Student: How does this starting design, an 80-residue minibinder, sit on its target, an archaeal DUF309 domain-containing protein?

Starting design: MKKGSGSSKREKRIERKIKELEEIAKVLREEEREVAEMMKEALKKGEPPEVLKKLAKIFFAVHKEKQKVDKKIEELYKKL

Target: MTTPLPLNDVEMALLMVGISEFNNGRYWQAHEEWEDLWKRLKVDFPEPQYKALQGLIQCAALLYQYQKENPRGVSNMWSKLCEKMGRPGNLKFTYLWGIDVGHLLAKIESYFIAANNADWNLNCNLVQIHLSEELKVDGI

Predicted starting complex, target first:
């Protein structure tokens, strides 16, 4: 199975900054930080890996659209992120740089379903990105 | 029992615990973001990789504490 290439110190910092913005409900800012990371990864990372980062960006965009109560925006982002990261039962990466993709997508799917039912009462802050204990921060 | 329109005594206790943990999680998210801002500043200044590594270790430590709280909140929601 293919494991994502490790991130260097700059790339890891950009990932973490975006995670922090995401976890604080600043989804537009997370999107911007991770776009900066994505521009760097396009240079020398395999296409499936920098496309998976686009999927992560689209998770943030989905929650942004949910807060705007925009059902078409939510549905478009769900479709796009599934193209990039895969579907339940067929993920491109089980873990992406310490992020449990399956767990994240399961949480995001609840918001997609809620938006389809015009239910805008979910608390987006309950979606938190966690870095795995398997991440080797010491060896960065 | 949790029936009809009224919350049970058990459900109210769980809801109060969730609220308490959410306040702790908020403080930890703010601490996590403070370290992230230090990383952004270090990136702008072109600090050496050793500085970024040190900040990443601090970020990860706060992040792990927040993760423990977030998991407990998630488990409590399953009990409602």
């Amino acid at each position: 199975m293919t494991t994502p290439l490790p991130l260097n110190d700059v790339e890891m910092a950009l990932l973490m900054v975006g995670i922090s913005e995401f976890n604080n409900g600043r989804y537009w800012q997370a999107h911007e930080e991770w776009e900066d990371l994505w521009k760097r990864l396009k240079v020398d990372f395999p296409e499936p890996q920098y496309k998976a980062l686009q999927g992560l960006i689209q998770c943030a965009a989905l929650l942004y659209q949910y807060q705007k109560e925009n059902p078409r925006g939510v549905s478009n982002m769900w479709s796009k992120l599934c193209e990039k990261m895969g579907r339940p039962g067929n993920l491109k990466f089980t873990y992406l740089w310490g992020i449990d993709v399956g767990h994240l997508l399961a949480k995001i799917e609840s918001y997609f379903i809620a938006a389809n039912n015009a239910d805008w009462n979910l608390n987006c802050n309950l979606v938190q990105i966690h870095l795995s204990e398997e991440l080797k921060v010491d060896g960065i | 029992m949790k029936k009809g329109s009224g919350s049970s005594k058990r459900e109210k206790r769980i809801e109060r615990k969730i609220k308490e943990l959410e306040e702790i999680a908020k403080v930890l998210r703010e601490e996590e973001r403070e370290v992230a801002e230090m990383m952004k500043e270090a990136l702008k200044k072109g600090e050496p990789p050793e500085v970024l590594k040190k900040l990443a270790k601090i970020f990860f430590a706060v992040h792990k504490e927040k993760q423990k709280v977030d998991k407990k909140i998630e488990e409590l929601y399953k009990k409602l």

Tutor: All structures and binding outcomes here are computed predictions, not measurements. On the binder's first helix, Ala36, Met39 and Leu43 cover the target's hydrophobic Val10, Ala13, Leu14, Met16 and Val17, while Arg33 and Lys40 form salt bridges to target Glu21 and Glu33. The second helix places Phe59 against target Met16, then follows the target loop from Leu131 to Leu126.

Student: What does mutating phenylalanine 59 to tyrosine do?

Tutor: Predicted binding is essentially unchanged. The ring stays against target Met16 and gains a hydrogen bond to its backbone, but leaves target Ser20, perhaps an even trade. The starting design remains the template, the best so far, on which each mutant is built.

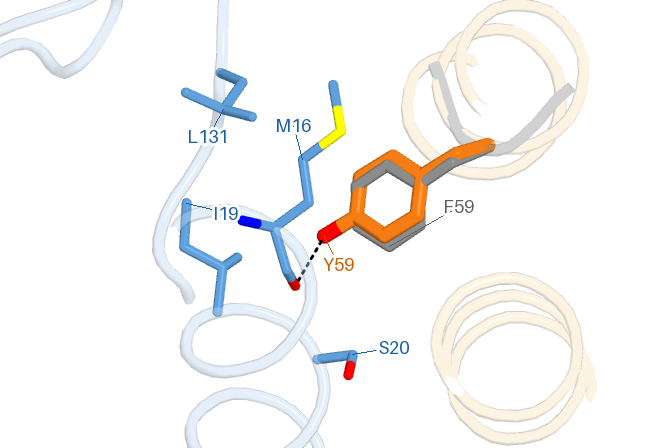
Phenylalanine 59 to tyrosine, old side chain gray and new orange, with target Met16, Ile19, Ser20 and Leu131 in blue. The close-ups each come from a single predicted structure, whose polar contacts are dashed; a bond that most other predictions lack is treated as absent in the text.

Student: And phenylalanine 59 to leucine with lysine 66 to isoleucine?

Tutor: This mutant is predicted to bind worse. Leu59 loses the ring's packing against target Met16 and Ser20, Ile66 drops the hydrogen bond to target Gln128, and the binder shifts. Leucine may be too small for that surface.

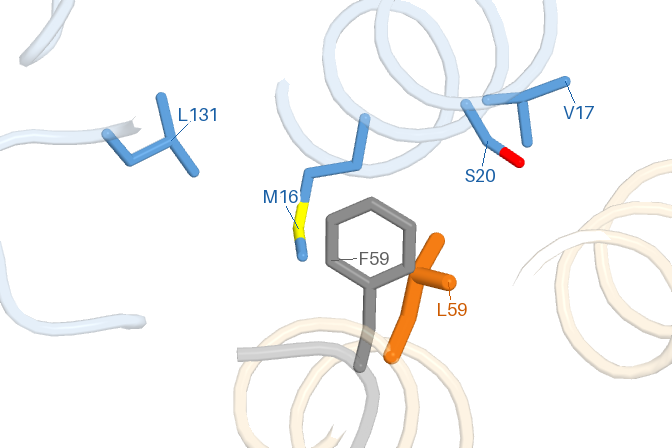
Phenylalanine 59 to leucine, near target Met16, Val17 and Ser20.

Student: What about lysine 66 to alanine alone?

Tutor: Predicted binding is improved, and this becomes the template. Ala66 also gives up the bond to target Gln128, but binder Arg29 now rests against that glutamine. Removing the long lysine may make room for it.

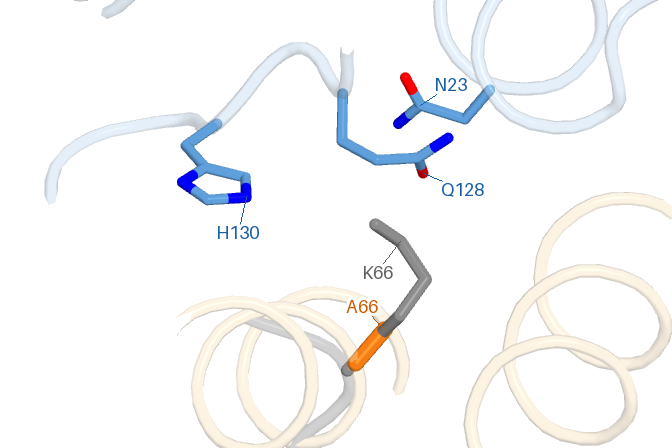
Lysine 66 to alanine, near target Asn23, Gln128 and His130.

Student: Arginine 33 to aspartate with glutamine 67 to serine?

Tutor: The calculation disfavors the pair. The salt bridge to target Glu21 disappears, Ser67 loses contact with target His130, and the binder docks differently, leaving Asp33 near the target's similarly negative Asp9. The charge reversal may contribute.

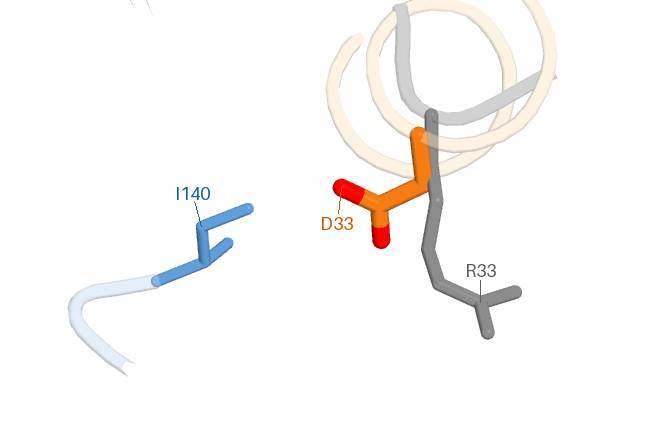
Arginine 33 to aspartate, with target Ile140 and the old binder overlaid on the new pose.

Student: How does lysine 71 to tyrosine fare?

Tutor: Predicted affinity is about the same, so the template stays. On the second helix, tyrosine leans on target His130, which lysine only grazes, but the added contact brings no evident benefit.

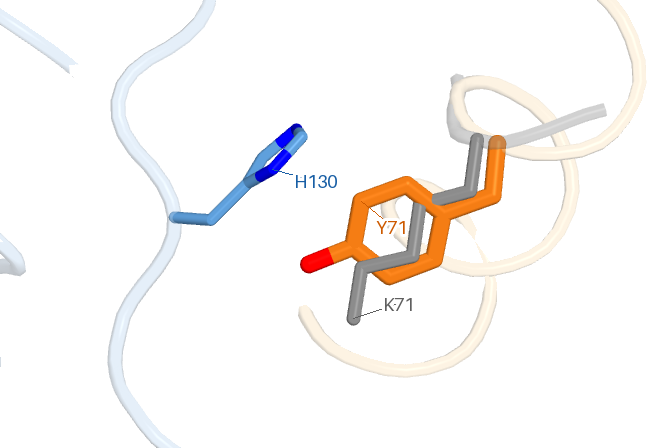
Lysine 71 to tyrosine, beside target His130.

Student: Arginine 33 to glutamate with phenylalanine 59 to alanine?

Tutor: Together they are predicted to diminish binding. The new glutamate pairs with target Arg26 and hydrogen bonds to target Ser20, but faces a like charge in target Glu21. Ala59 hardly reaches target Met16. Either repulsion or lost packing could be responsible.

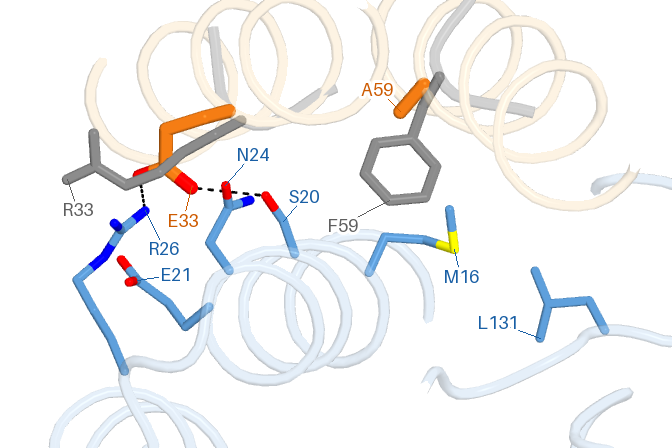
Arginine 33 to glutamate and phenylalanine 59 to alanine, near target Met16, Ser20, Glu21 and Arg26.

Student: What about leucine 43 to phenylalanine with tyrosine 77 to serine?

Tutor: Predicted binding is greatly reduced. In the template, Leu43 sits against target Val10 and Leu14, and Tyr77 against target Leu126, at opposite ends of the interface. The mutant cannot be placed reliably, so there are no new contacts to explain the loss.

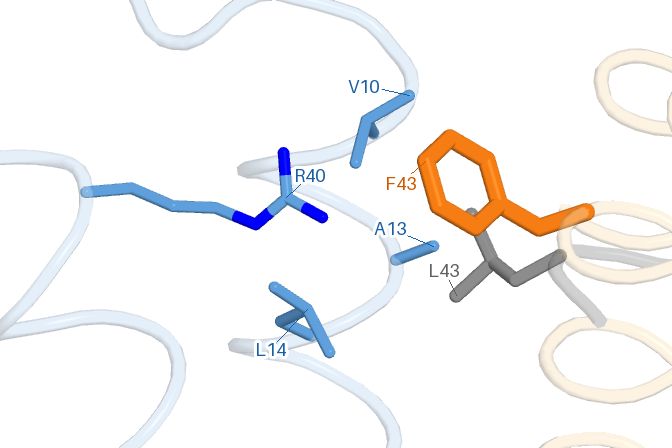
Leucine 43 to phenylalanine, overlaid on the earlier pose, near target Val10, Ala13 and Leu14.

Student: Arginine 29 to tyrosine with leucine 43 to isoleucine?

Tutor: This mutant is predicted to bind better, and both mutations enter the template. Tyr29 keeps the packing against target Asn23 and Gln128 and the backbone hydrogen bond to Asn24, while Ile43 retains leucine's hydrophobic partners. Binder Glu32 now touches target Ser20 and hydrogen bonds to Asn23. The first helix may be better seated, though neither mutation can be credited alone.

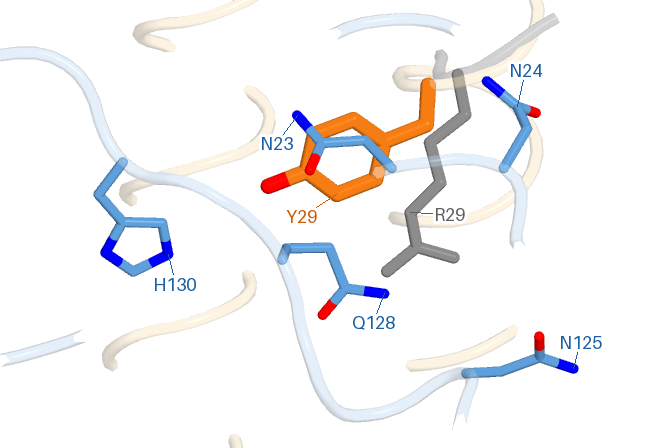
Arginine 29 to tyrosine, near target Asn23, Asn24 and Gln128.

Student: And arginine 33 to glutamine with glutamate 74 to glutamine?

Tutor: Predicted affinity is much lower. Arg33 loses its salt bridge to target Glu21, and Glu74, on the second helix, its bridge to target Lys107. Both glutamines find hydrogen bonds, which apparently fail to compensate.

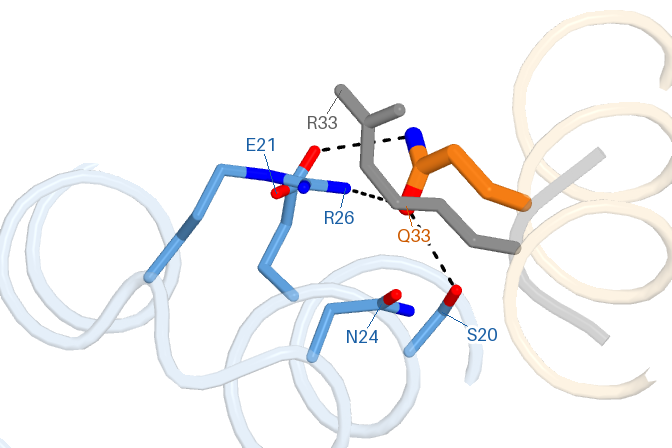
Arginine 33 to glutamine, near target Ser20, Glu21 and Arg26.

Student: Tyrosine 29 to histidine with aspartate 70 to threonine?

Tutor: Predicted binding is reduced. His29 stays by target Asn23 and Asn24 but leaves Gln128. Facing the target loop, Thr70 touches Gln128 but lacks aspartate's hydrogen bond to His130. Either loss might loosen the hold on that loop.

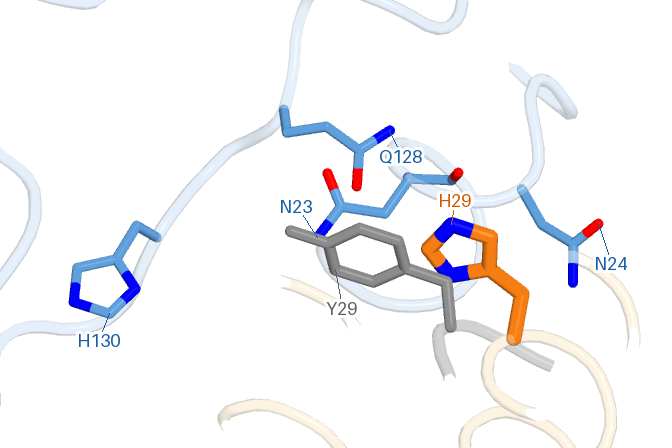
Tyrosine 29 to histidine, near target Asn23, Asn24 and Gln128.

Student: What does aspartate 70 to glutamate do?

Tutor: It is predicted to diminish binding sharply. The charge is the same, but the longer side chain lies against target Gln128 instead of bonding to His130. Binder Tyr29 also loses its packing on that glutamine and its backbone bond to target Asn24, suggesting that the change disturbs its neighbors.

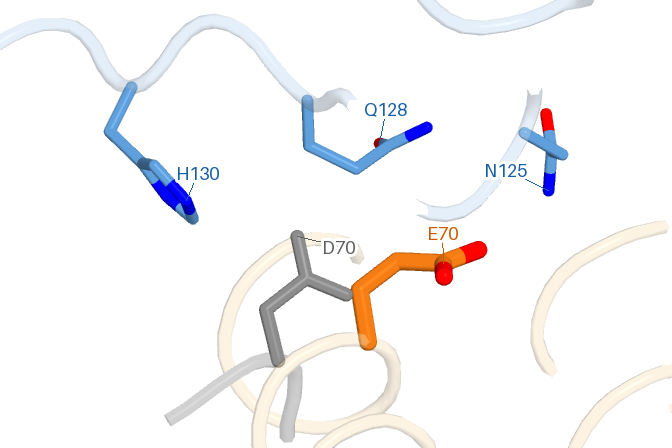
Aspartate 70 to glutamate, near target Asn125, Gln128 and His130.

Student: Arginine 33 to glycine with phenylalanine 60 to leucine?

Tutor: Predicted binding is about level, and the template stays. Glycine forfeits the bridge to target Glu21, and Leu60 keeps target Leu135 while leaving Leu131 and Glu133. New contacts from binder Ala56 to target Met16 and Val137, and binder Lys57 to target Ile140, may offset this.

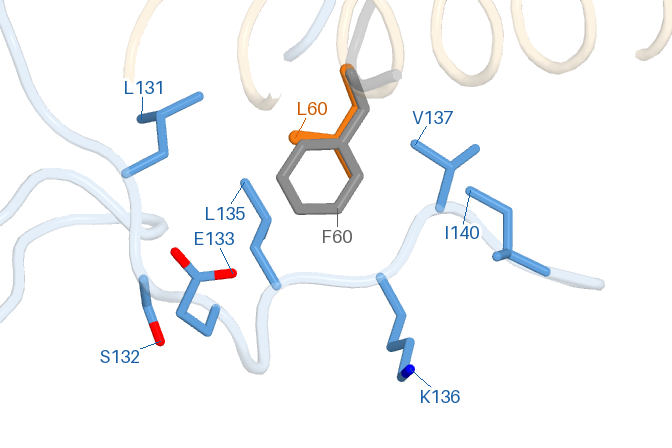
Phenylalanine 60 to leucine, near target Leu131, Glu133, Leu135 and Val137.

Student: How about histidine 63 to asparagine?

Tutor: The calculation shows no clear preference, so His63 stays. Histidine hydrogen bonds to the target backbone at Leu131, and asparagine's amide reaches that of Ile129 too. However, binder Glu74 loses its bond to target His103 and binder Tyr77 leaves target Leu126, possibly cancelling the gain.

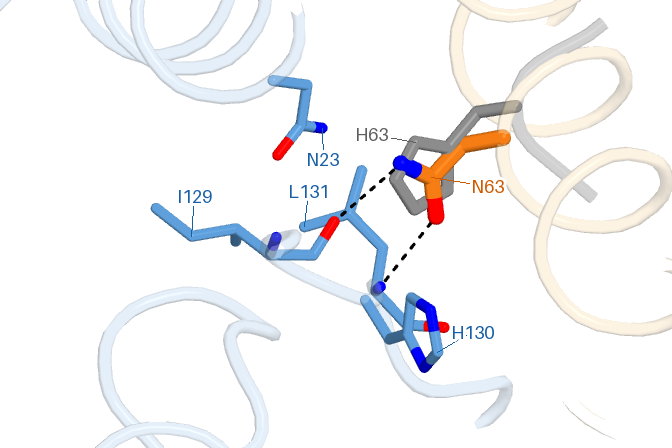
Histidine 63 to asparagine, near target Ile129, His130 and Leu131.

Student: And histidine 63 to tyrosine?

Tutor: That mutant is predicted to bind far worse. Tyr63 abandons the target loop for Met16, the binder shifts, and its Tyr29 loses target Asn23, Asn24 and Gln128. Tyrosine seems too bulky to bond to the backbone as histidine and asparagine do.

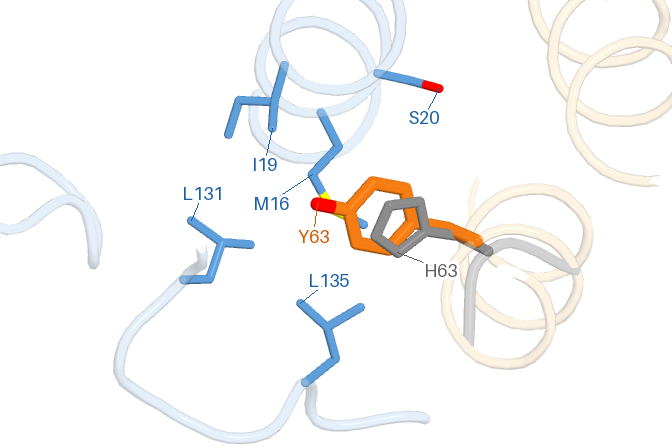
Histidine 63 to tyrosine, near target Met16 and Leu131, with the old binder overlaid on the new pose.

Student: Arginine 33 to alanine with methionine 39 to phenylalanine?

Tutor: The pair is strongly disfavored by the calculation. Ala33 cannot bridge to target Glu21, while Phe39 keeps target Met16 and adds Ala13. Since the glycine mutant tolerates losing that bridge, the rigid ring may share the blame, but the contacts do not settle it.

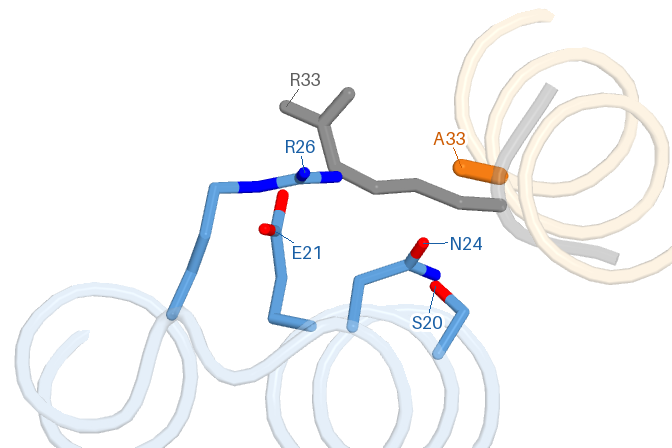
Arginine 33 to alanine, near target Ser20, Glu21, Asn24 and Arg26.

Student: What about aspartate 70 to phenylalanine?

Tutor: Predicted affinity is lower. The ring covers target Leu126 and Gln128 but gives up the hydrogen bond to His130, and binder Glu32 loses its bond to target Asn23. The new packing apparently does not repay those losses.

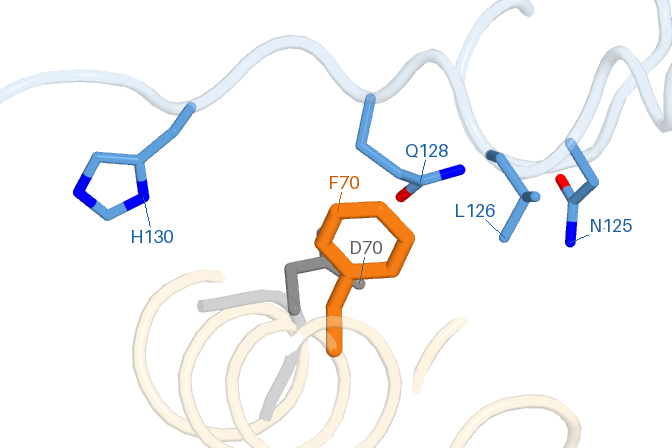
Aspartate 70 to phenylalanine, near target Leu126, Gln128 and His130.

Student: Tyrosine 29 to aspartate with arginine 33 to valine?

Tutor: Predicted binding falls steeply. Asp29 only brushes target Asn23, Asn24 and Gln128, and Val33 keeps target Ser20 and Asn24 without reaching Glu21. Shortening both side chains probably leaves this end of the first helix poorly anchored.

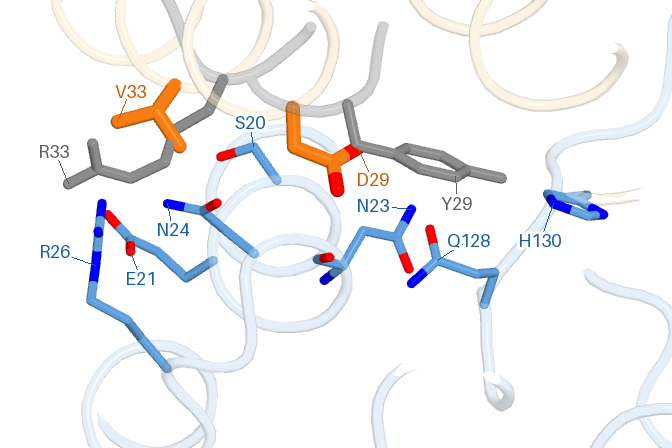
Tyrosine 29 to aspartate and arginine 33 to valine, near target Glu21, Asn23, Asn24 and Gln128.

Student: Histidine 63 to asparagine with aspartate 70 to phenylalanine?

Tutor: Together they are predicted to boost binding, and both join the template. Asn63 again bonds to the target backbone at Ile129 and Leu131, while Phe70 now lies against target His130 as well as Leu126 and Gln128. Separately, the first mutation is neutral and the second disfavored. Perhaps the smaller asparagine lets the loop settle against the ring, making up for aspartate's lost hydrogen bond.

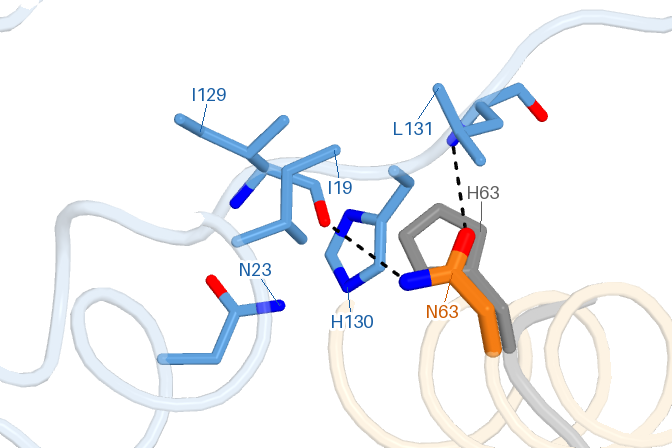
Histidine 63 to asparagine, near target Ile19, Ile129, His130 and Leu131.

Student: And glutamate 32 to alanine with isoleucine 73 to valine?

Tutor: This mutant is predicted to bind much worse. Ala32 loses the hydrogen bond to target Asn23 and most contact with Ser20, and binder Asn63 lets go of target Ile129. Position 73, on the second helix, scarcely meets the target either way, so losing Glu32 is the likelier cause, though it is not isolated.

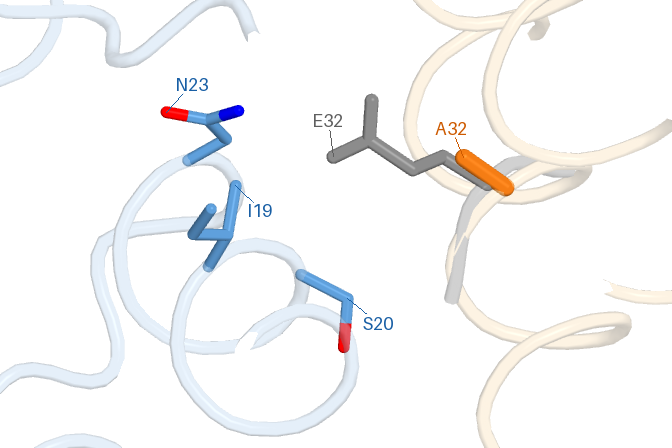
Glutamate 32 to alanine, near target Ile19, Ser20 and Asn23.

Student: Which design is best overall?

Tutor: The template carrying arginine 29 to tyrosine, leucine 43 to isoleucine, histidine 63 to asparagine, lysine 66 to alanine and aspartate 70 to phenylalanine. It is predicted to bind far better than the start, with a confidently modelled interface.

Its sequence: MKKGSGSSKREKRIERKIKELEEIAKVLYEEEREVAEMMKEAIKKGEPPEVLKKLAKIFFAVNKEAQKVFKKIEELYKKL

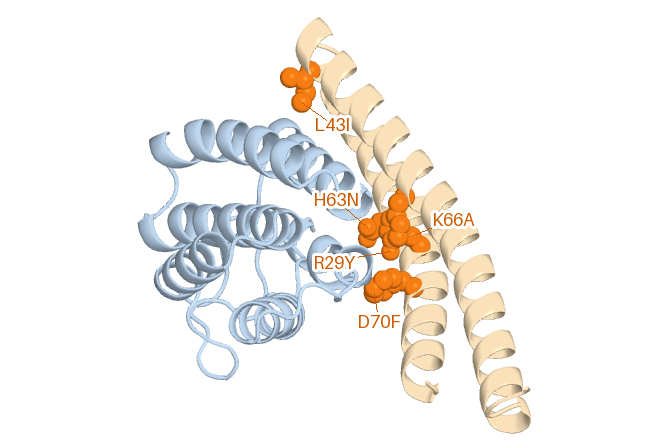
The whole final complex, target pale blue and binder pale orange, with side chains that differ from the start as orange spheres.

Student: So what does this target want from a binder?

Tutor: The predictions favor hydrophobic cover for the target helix from Val10 to Ile19, supplied by binder Ala36, Met39, Ile43, Leu52 and an aromatic ring at 59. Around target Asn23, they favor tyrosine at binder position 29 and glutamate at 32. Along the target loop, they favor a small residue at 66 and a compact backbone-bonding asparagine at 63, paired with phenylalanine at 70. With histidine at 63, aspartate is preferred at 70.

The best design also keeps salt bridges from Arg33, Lys40 and Glu74 to target Glu21, Glu33 and Lys107, although one double mutant does without Arg33 at no clear cost. The predictions argue against tyrosine at 63 and glutamate at 70. Less certainly, because these mutations come in pairs, they disfavor an acid at 33, smaller side chains at 29, 32 or 59, and phenylalanine at 43 combined with serine at 77.